The target is a bacteriocin immunity protein from Lactobacillaceae: MSTQSQITQTQVLDAISRAALMLERQDAAQSGLQLLLNEFRRSLLQTSGQAATTVLYHGKIKSYLLQHPSNYPDSVAALSSLLDHFVAAQ

The starting nanobody, numbered sequentially along its chain: QVQLQESGGGLVQPGGSLRLSCAASGFTFSDYTMSWVRQAPGEGREWVSDINGRSGIKYYADSVKGRFTIARDNVKNTLYLLMDSLKSDDTAVYYCARFNPNTLNIGEDVYWGQGTQVTVSS

Predicted structure:
């Protein structure tokens, strides 16, 4: 897999922060996503298994979004797309 | 104490340009990710762009790619947003924000400026 740019931990952390910053705290679905994104970020900052953690939370985030529809900010879709590309390159 | 002060907003015609500035003080500017976020009347907040302090990597929302440029000057502790090809949809209050890319809880250690108004009107 030498032809595709590597997605870095910094890019993932920045995308998580960007998505979480834009969530509407009063919306129950978006409030729940905020908690999941904080959990993902904490796990990345505290683990040496960062690729495995990213794959795990990609699945959790996709499942959450399917189960909790909302008018999410565009930064959430951007995060999901980044994680799709990360997983595809593993 | 942390301070963020935006400036450079104003009234401009479609197709015009503006440069926004955000003067920062009270923290080690180069350690933090700096962001531009905008809010149009009656709308939610919309992320525009951010720039990582350590890596200098720049990110843009699709709605502004190719038209806006984020930059930072770590000597002057100033964040910039160069806006070209402005459209009426760009009308909003523009806020700079600072967040710690390494914080364990995203809602902690986030600071917002007071905002600067950009109005694009013919």
């Amino acid at each position: 897999m030498s032809t595709q740019s590597q997605i870095t931990q910094t890019q993932v952390l920045d995308a998580i922060s960007r998505a979480a910053l834009m969530l509407e705290r009063q919306d129950a679905a978006q409030s729940g996503l905020q908690l999941l994104l904080n959990e993902f970020r904490r796990s990345l900052l505290q683990t040496s298994g960062q690729a495995a953690t990213t794959v795990l939370y990609h699945g959790k985030i996709k499942s959450y979004l399917l189960q909790h529809p909302s008018n999410y900010p565009d930064s959430v879709a951007a995060l999901s797309s980044l994680l799709d590309h990360f997983v595809a390159a593993q | 104490q942390v301070q963020l002060q935006e400036s450079g907003g104003g009234l401009v015609q479609p197709g015009g340009s503006l440069r926004l500035s955000c003067a920062a003080s009270g923290f080690t500017f180069s350690d933090y990710t700096m962001s531009w976020v905008r809010q149009a009347p009656g709308e939610g907040r919309e992320w525009v762009s951010d720039i990582n302090g350590r890596s200098g990597i720049k990110y843009y929302a699709d709605s502004v790619k190719g038209r806006f440029t984020i930059a930072r000057d770590n000597v002057k502790n100033t964040l910039y947003l160069l806006m070209d090809s402005l459209k009426s949809d760009d009308t909003a209050v523009y806020y700079c924000a600072r967040f710690n890319p390494n914080t364990l809880n995203i809602g902690e250690d986030v600071y917002w400026g007071q905002g600067t108004q950009v109005t694009v009107s013919s």

Every structure and outcome here is computed, and none is measured.

## P101S

The starting design is our reference until a mutant beats it. Its P101, in CDR3, makes a backbone hydrogen bond to target R41. Does P101S favor or disfavor complex formation? It strongly disfavors it, by prediction, and no reliable pose emerges. Proline's rigidity may hold the loop in shape.

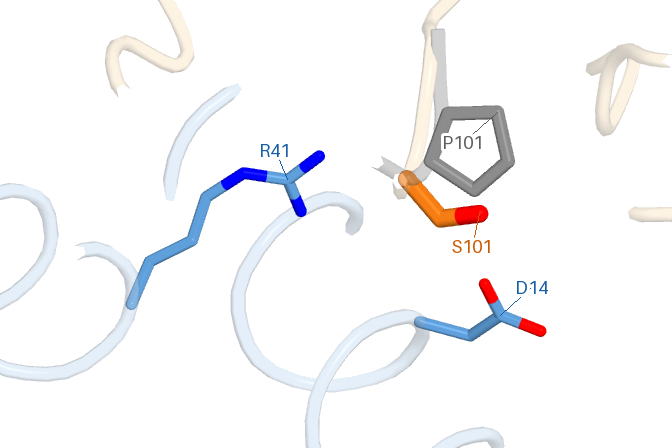
P101S near target D14 and R41, with the old side chain gray, the new one orange and target residues blue. Throughout, dashed lines are the polar contacts of just the one model drawn; some don't hold up in repeat predictions, and the text doesn't count them.

## P101L

Would P101L, at that same contact with target R41, give the target a stronger partner? No, a far weaker predicted one, with no settled placement. Polar and hydrophobic replacements both fail, which suggests that proline's backbone geometry matters.

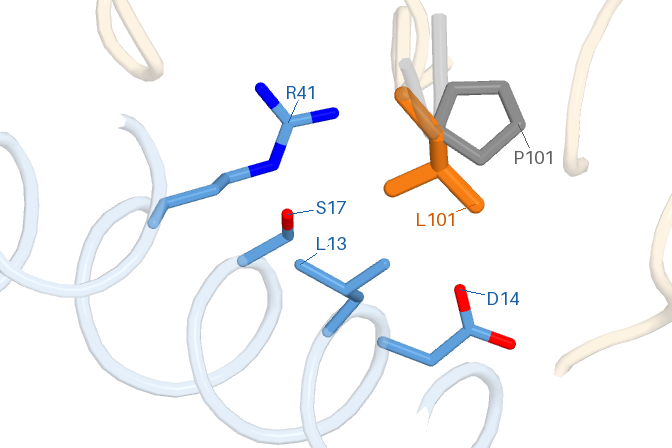
P101L near target L13, D14, S17 and R41.

## N102H

Binder N102 only grazes target R41 and L45. How would N102H change engagement? It sharply weakens predicted engagement, leaving the pose uncertain. Such faint contacts do not explain the loss.

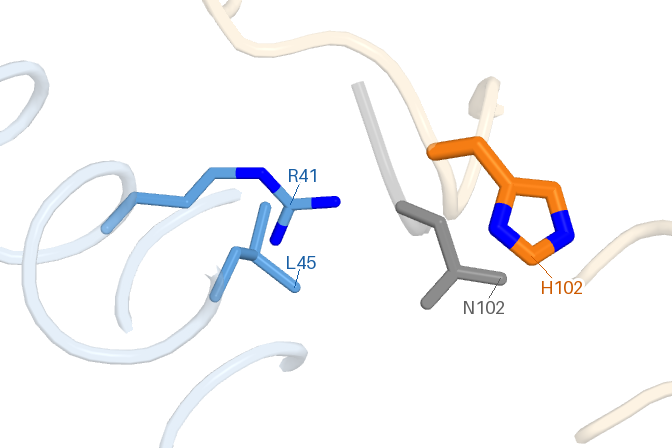
N102H beside target R41 and L45.

## N52T and T103A

Binder N52, in CDR2, hydrogen-bonds to target D14, while binder T103 makes a backbone hydrogen bond to target R41. Does the N52T, T103A mutant bind less or more avidly? Far less avidly, as modelled, and without a dependable pose. Disturbing the D14 bond could be costly, but either mutation may be responsible.

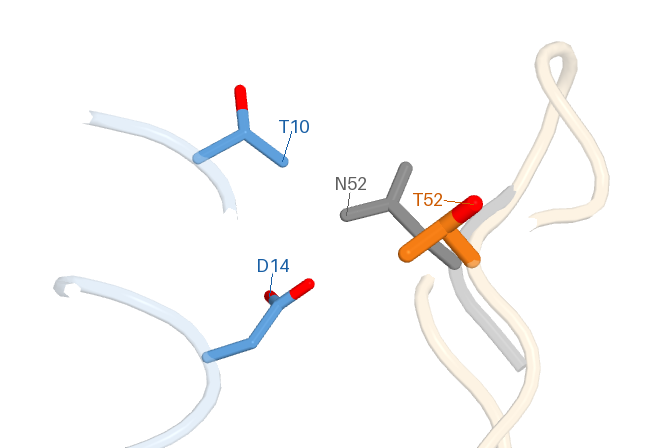
N52T, overlaid on the reference pose, near target T10 and D14.

## G107R

Binder G107 brushes target R25. Is G107R going to bind worse? Yes, far worse in the prediction, which cannot place it reliably. Arginine might repel R25, or the loop might need glycine's flexibility.

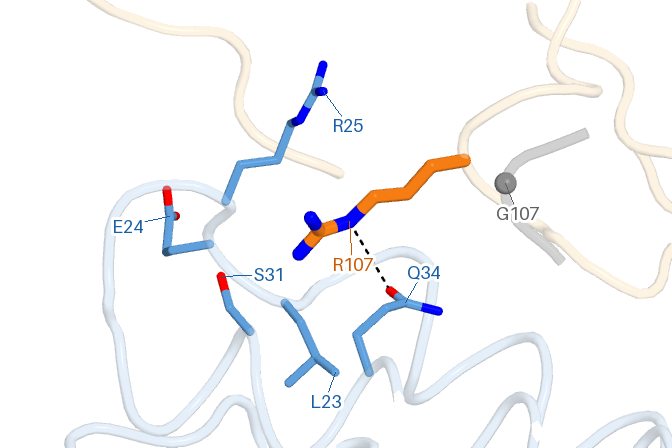
G107R near target E24, R25 and Q34.

## N52Y

Return to binder N52 and its hydrogen bond to target D14. Is complex formation favored by N52Y alone? It is heavily disfavored in the model, with no clear pose. A bulky ring probably cannot reproduce the short amide's bonding geometry.

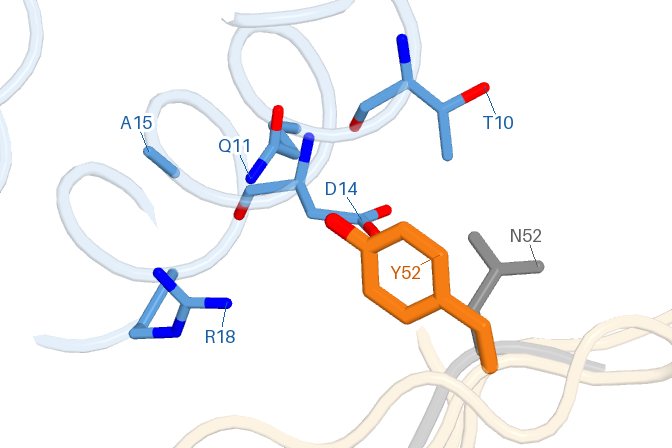
N52Y, overlaid on the reference pose, near target Q11, D14 and R18.

## I106F

In CDR3, I106 rests against target I16, S17, A20 and R41, with a backbone hydrogen bond to N38. Does I106F give the target a stronger partner? Yes, a much stronger predicted one, and it becomes the reference. F106 lies against target S17, A20, L21 and R41, and binder L104 gains a backbone hydrogen bond to target R42. The broad, nonpolar ring probably fills this helical surface better.

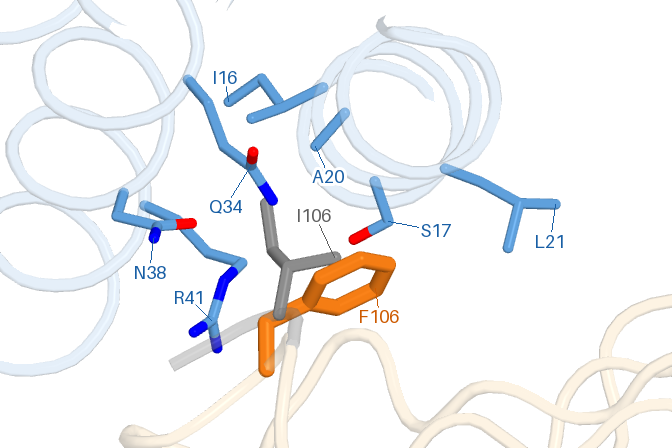
I106F among target S17, A20, L21 and R41.

## N100Y and N102Y

Binder N100 now skims target R41, and binder N102 skims L13, R41 and L45. How would N100Y with N102Y change engagement? They strengthen computed engagement, and both join the reference.

Y100 has no lasting target contact, whereas Y102 packs against target L13 and L45. Binder R45 gains a hydrogen bond to the backbone of target M22, and binder T103 loses its bond to target R41. Covering the leucines plausibly helps, though neither mutation can be credited alone.

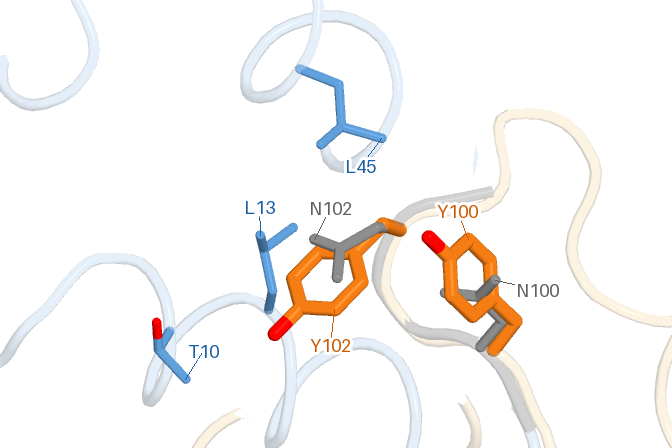
N100Y and N102Y with target T10, L13 and L45.

## I57R and Y102N

Binder I57, in CDR2, scarcely reaches target T10, while binder Y102 covers target L13 and L45. Does the I57R, Y102N mutant bind less or more avidly? Much less avidly, by prediction, with its placement unresolved. Uncovering the leucines may hurt, but so may the added arginine.

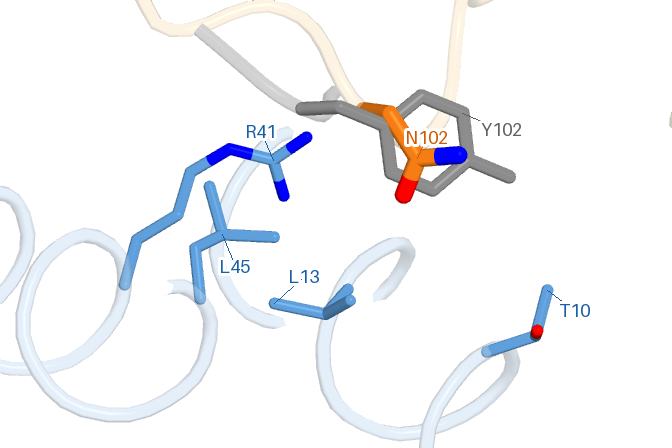
Y102N near target L13, R41 and L45.

## S35H and Y59E

In CDR1, S35 lightly touches target L21. In CDR2, Y59 hydrogen-bonds to target D14 and leans on D14 and R18. Will S35H with Y59E bind worse? Yes, modelled binding is far worse, and no trustworthy pose remains. Glutamate could repel D14, although histidine's effect cannot be separated out.

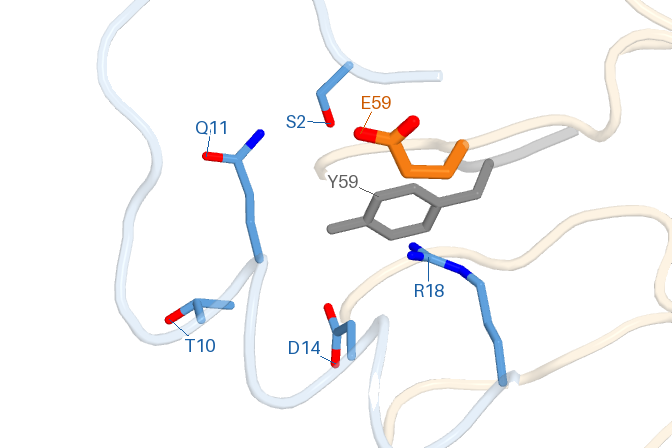
Y59E near target Q11, D14 and R18.

## Y59N

Now change only the tyrosine lying on target D14 and R18. Does Y59N favor or disfavor the complex? The prediction strongly disfavors it. N59 still touches R18 but loses the contacts with D14. Binder T33 picks up a hydrogen bond to D14, while binder R45 loses its bond to target M22. Asparagine seems too short to do tyrosine's job.

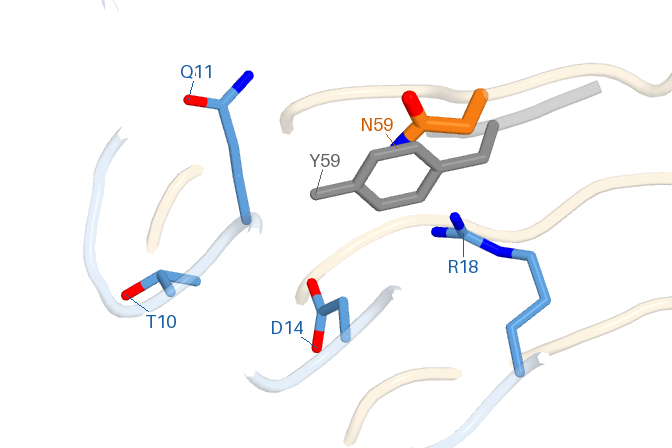
Y59N beside target D14 and R18.

## Y59F

Y59F keeps the ring that meets target D14 and R18, removing only its hydroxyl. Does the target get a stronger partner? No, a far weaker one as computed, lacking a reliable pose. The ring alone appears insufficient, which points to the hydroxyl's hydrogen bond with D14.

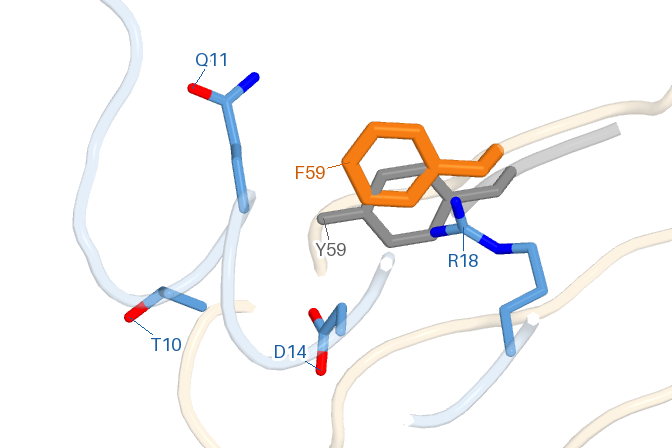
Y59F with target Q11, D14 and R18.

## Y102G and F106I

Binder Y102 contacts target L13 and L45, and binder F106 contacts S17, A20, L21 and R41. What would Y102G with F106I do to engagement? Predicted engagement weakens greatly, and the pose becomes uncertain. Losing both rings probably strips away packing, but this mutant cannot apportion the damage.

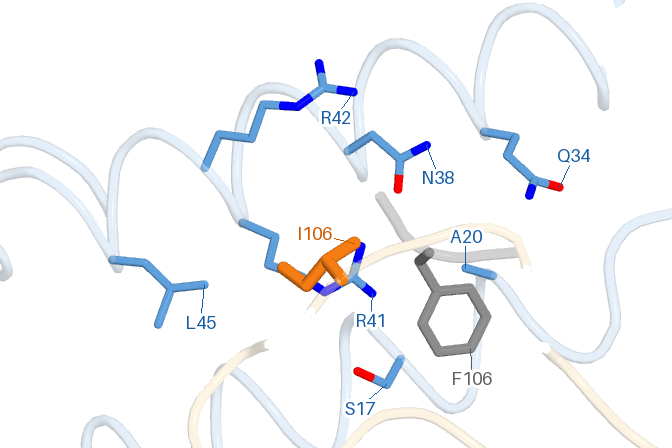
F106I, overlaid on the reference pose, near target S17, A20 and R41.

## F106I

Suppose F106I alone removes the ring from target S17, A20, L21 and R41. Is binding less or more avid? Far less avid, in the model. I106 touches target A20 and R41 and makes a backbone hydrogen bond to N38. Binder Y102 leaves target L13, and binder R45 loses its bonds to the backbone of target L21 and M22. Phenylalanine may therefore help seat the wider interface.

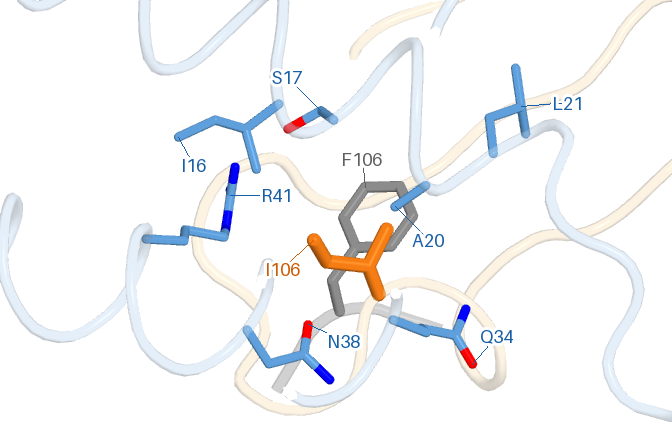
F106I among target A20, L21, N38 and R41.

## T33R

Binder T33, in CDR1, just reaches target D14. Is T33R going to bind worse? Yes, it is expected to bind far worse, with no convincing placement. Although its charge complements D14, arginine may crowd the site or repel nearby target R18.

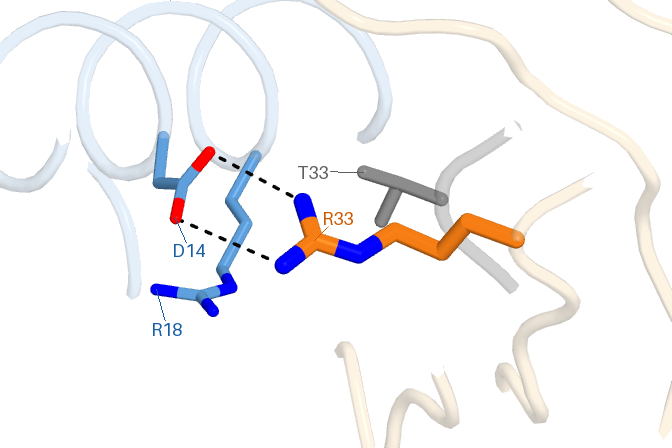
T33R beside target D14 and R18.

## S55R and L104N

Binder S55, in CDR2, grazes target T10. Binder L104 packs against target R42 and L45, with a backbone hydrogen bond to R42. Do S55R and L104N together favor complex formation? They strongly disfavor it, by prediction, leaving no settled pose. A polar amide may be a poor substitute for leucine's packing, though S55R could also contribute.

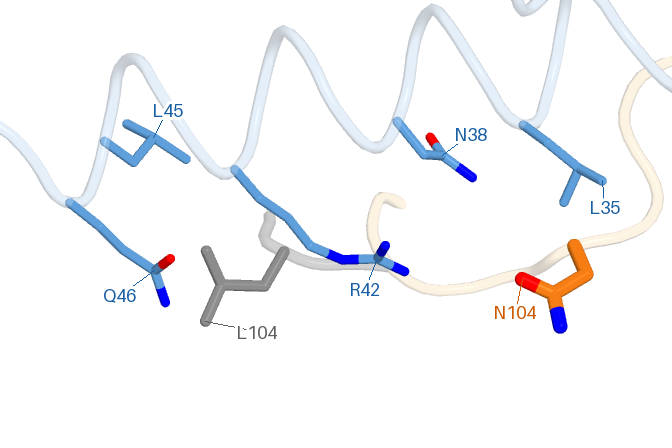
L104N, overlaid on the reference pose, near target R42, L45 and Q46.

## F99Y

In CDR3, F99 sits against target S17 and L21. Does F99Y make a stronger partner? Yes, a stronger predicted one, and it becomes the reference. Y99 keeps the same packing. Binder T103 regains its backbone hydrogen bond to target R41, while binder R45 loses its bond to target M22. The hydroxyl has no evident target partner, so the contacts do not clearly explain the gain.

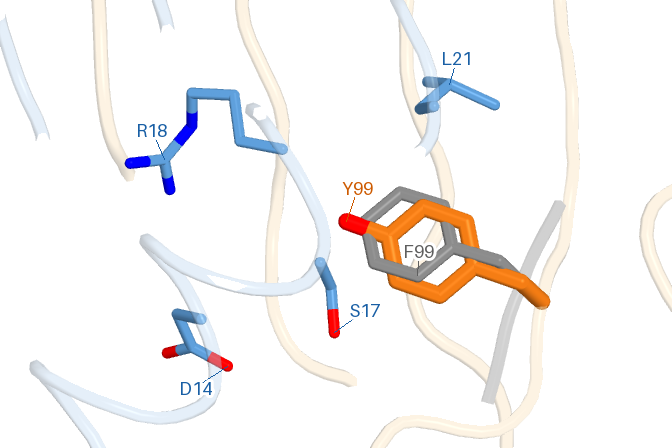
F99Y beside target S17, R18 and L21.

## F106Y

Binder F106 lies against target S17, A20, L21 and R41, here with a backbone hydrogen bond to N38. How would F106Y change engagement? It greatly weakens modelled engagement, so the reference stands. Y106 instead contacts target N38, R41 and R42, and binder N105 loses its hydrogen bond to R42. The hydroxyl probably fits poorly by nonpolar A20 and L21, displacing the ring.

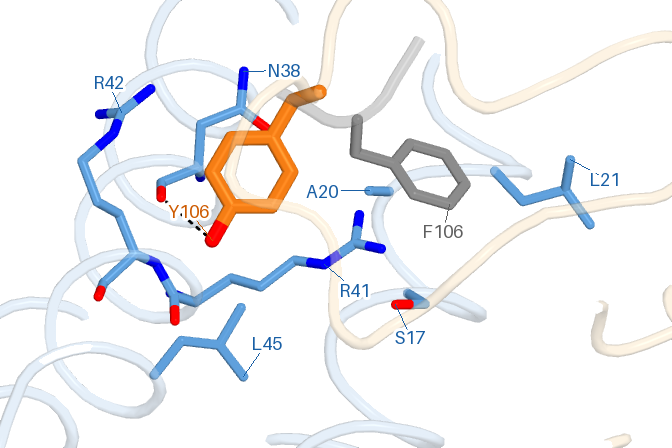
F106Y among target A20, L21, N38, R41 and R42.

## What does this target want?

The best design carries F99Y, N100Y, N102Y and I106F, and is predicted to bind far better than the start: QVQLQESGGGLVQPGGSLRLSCAASGFTFSDYTMSWVRQAPGEGREWVSDINGRSGIKYYADSVKGRFTIARDNVKNTLYLLMDSLKSDDTAVYYCARYYPYTLNFGEDVYWGQGTQVTVSS

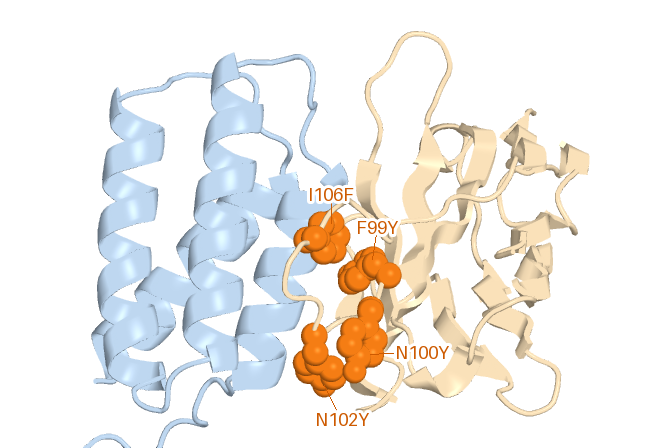
The final complex, with the target pale blue, the binder pale orange and the side chains that differ from the start as orange spheres.

The predictions favor CDR3 rings laid against the target's helices. The clearest case is phenylalanine at binder position 106, over target A20 and L21. Tyrosine is preferred to phenylalanine at 99, and tyrosines at 100 and 102 help as a pair, with 102 covering target L13 and L45. They also favor keeping binder N52 and Y59 as hydrogen-bond partners for target D14, and binder P101 and G107, probably for loop shape.

Other contacts are never tested singly. Binder D50 forms a salt bridge with target R18, binder L104 and N105 meet target R42, and framework V37, W47 and W112 cover the hydrophobic patch at target L21 and M22.

The predictions disfavor isoleucine or tyrosine at binder position 106, histidine at 102, arginine at 33 or 107, and every tested replacement at 52, 59 and 101. Even a hydroxyl must be judged by its surroundings: it is favored at 59 and 99, and best avoided at 106.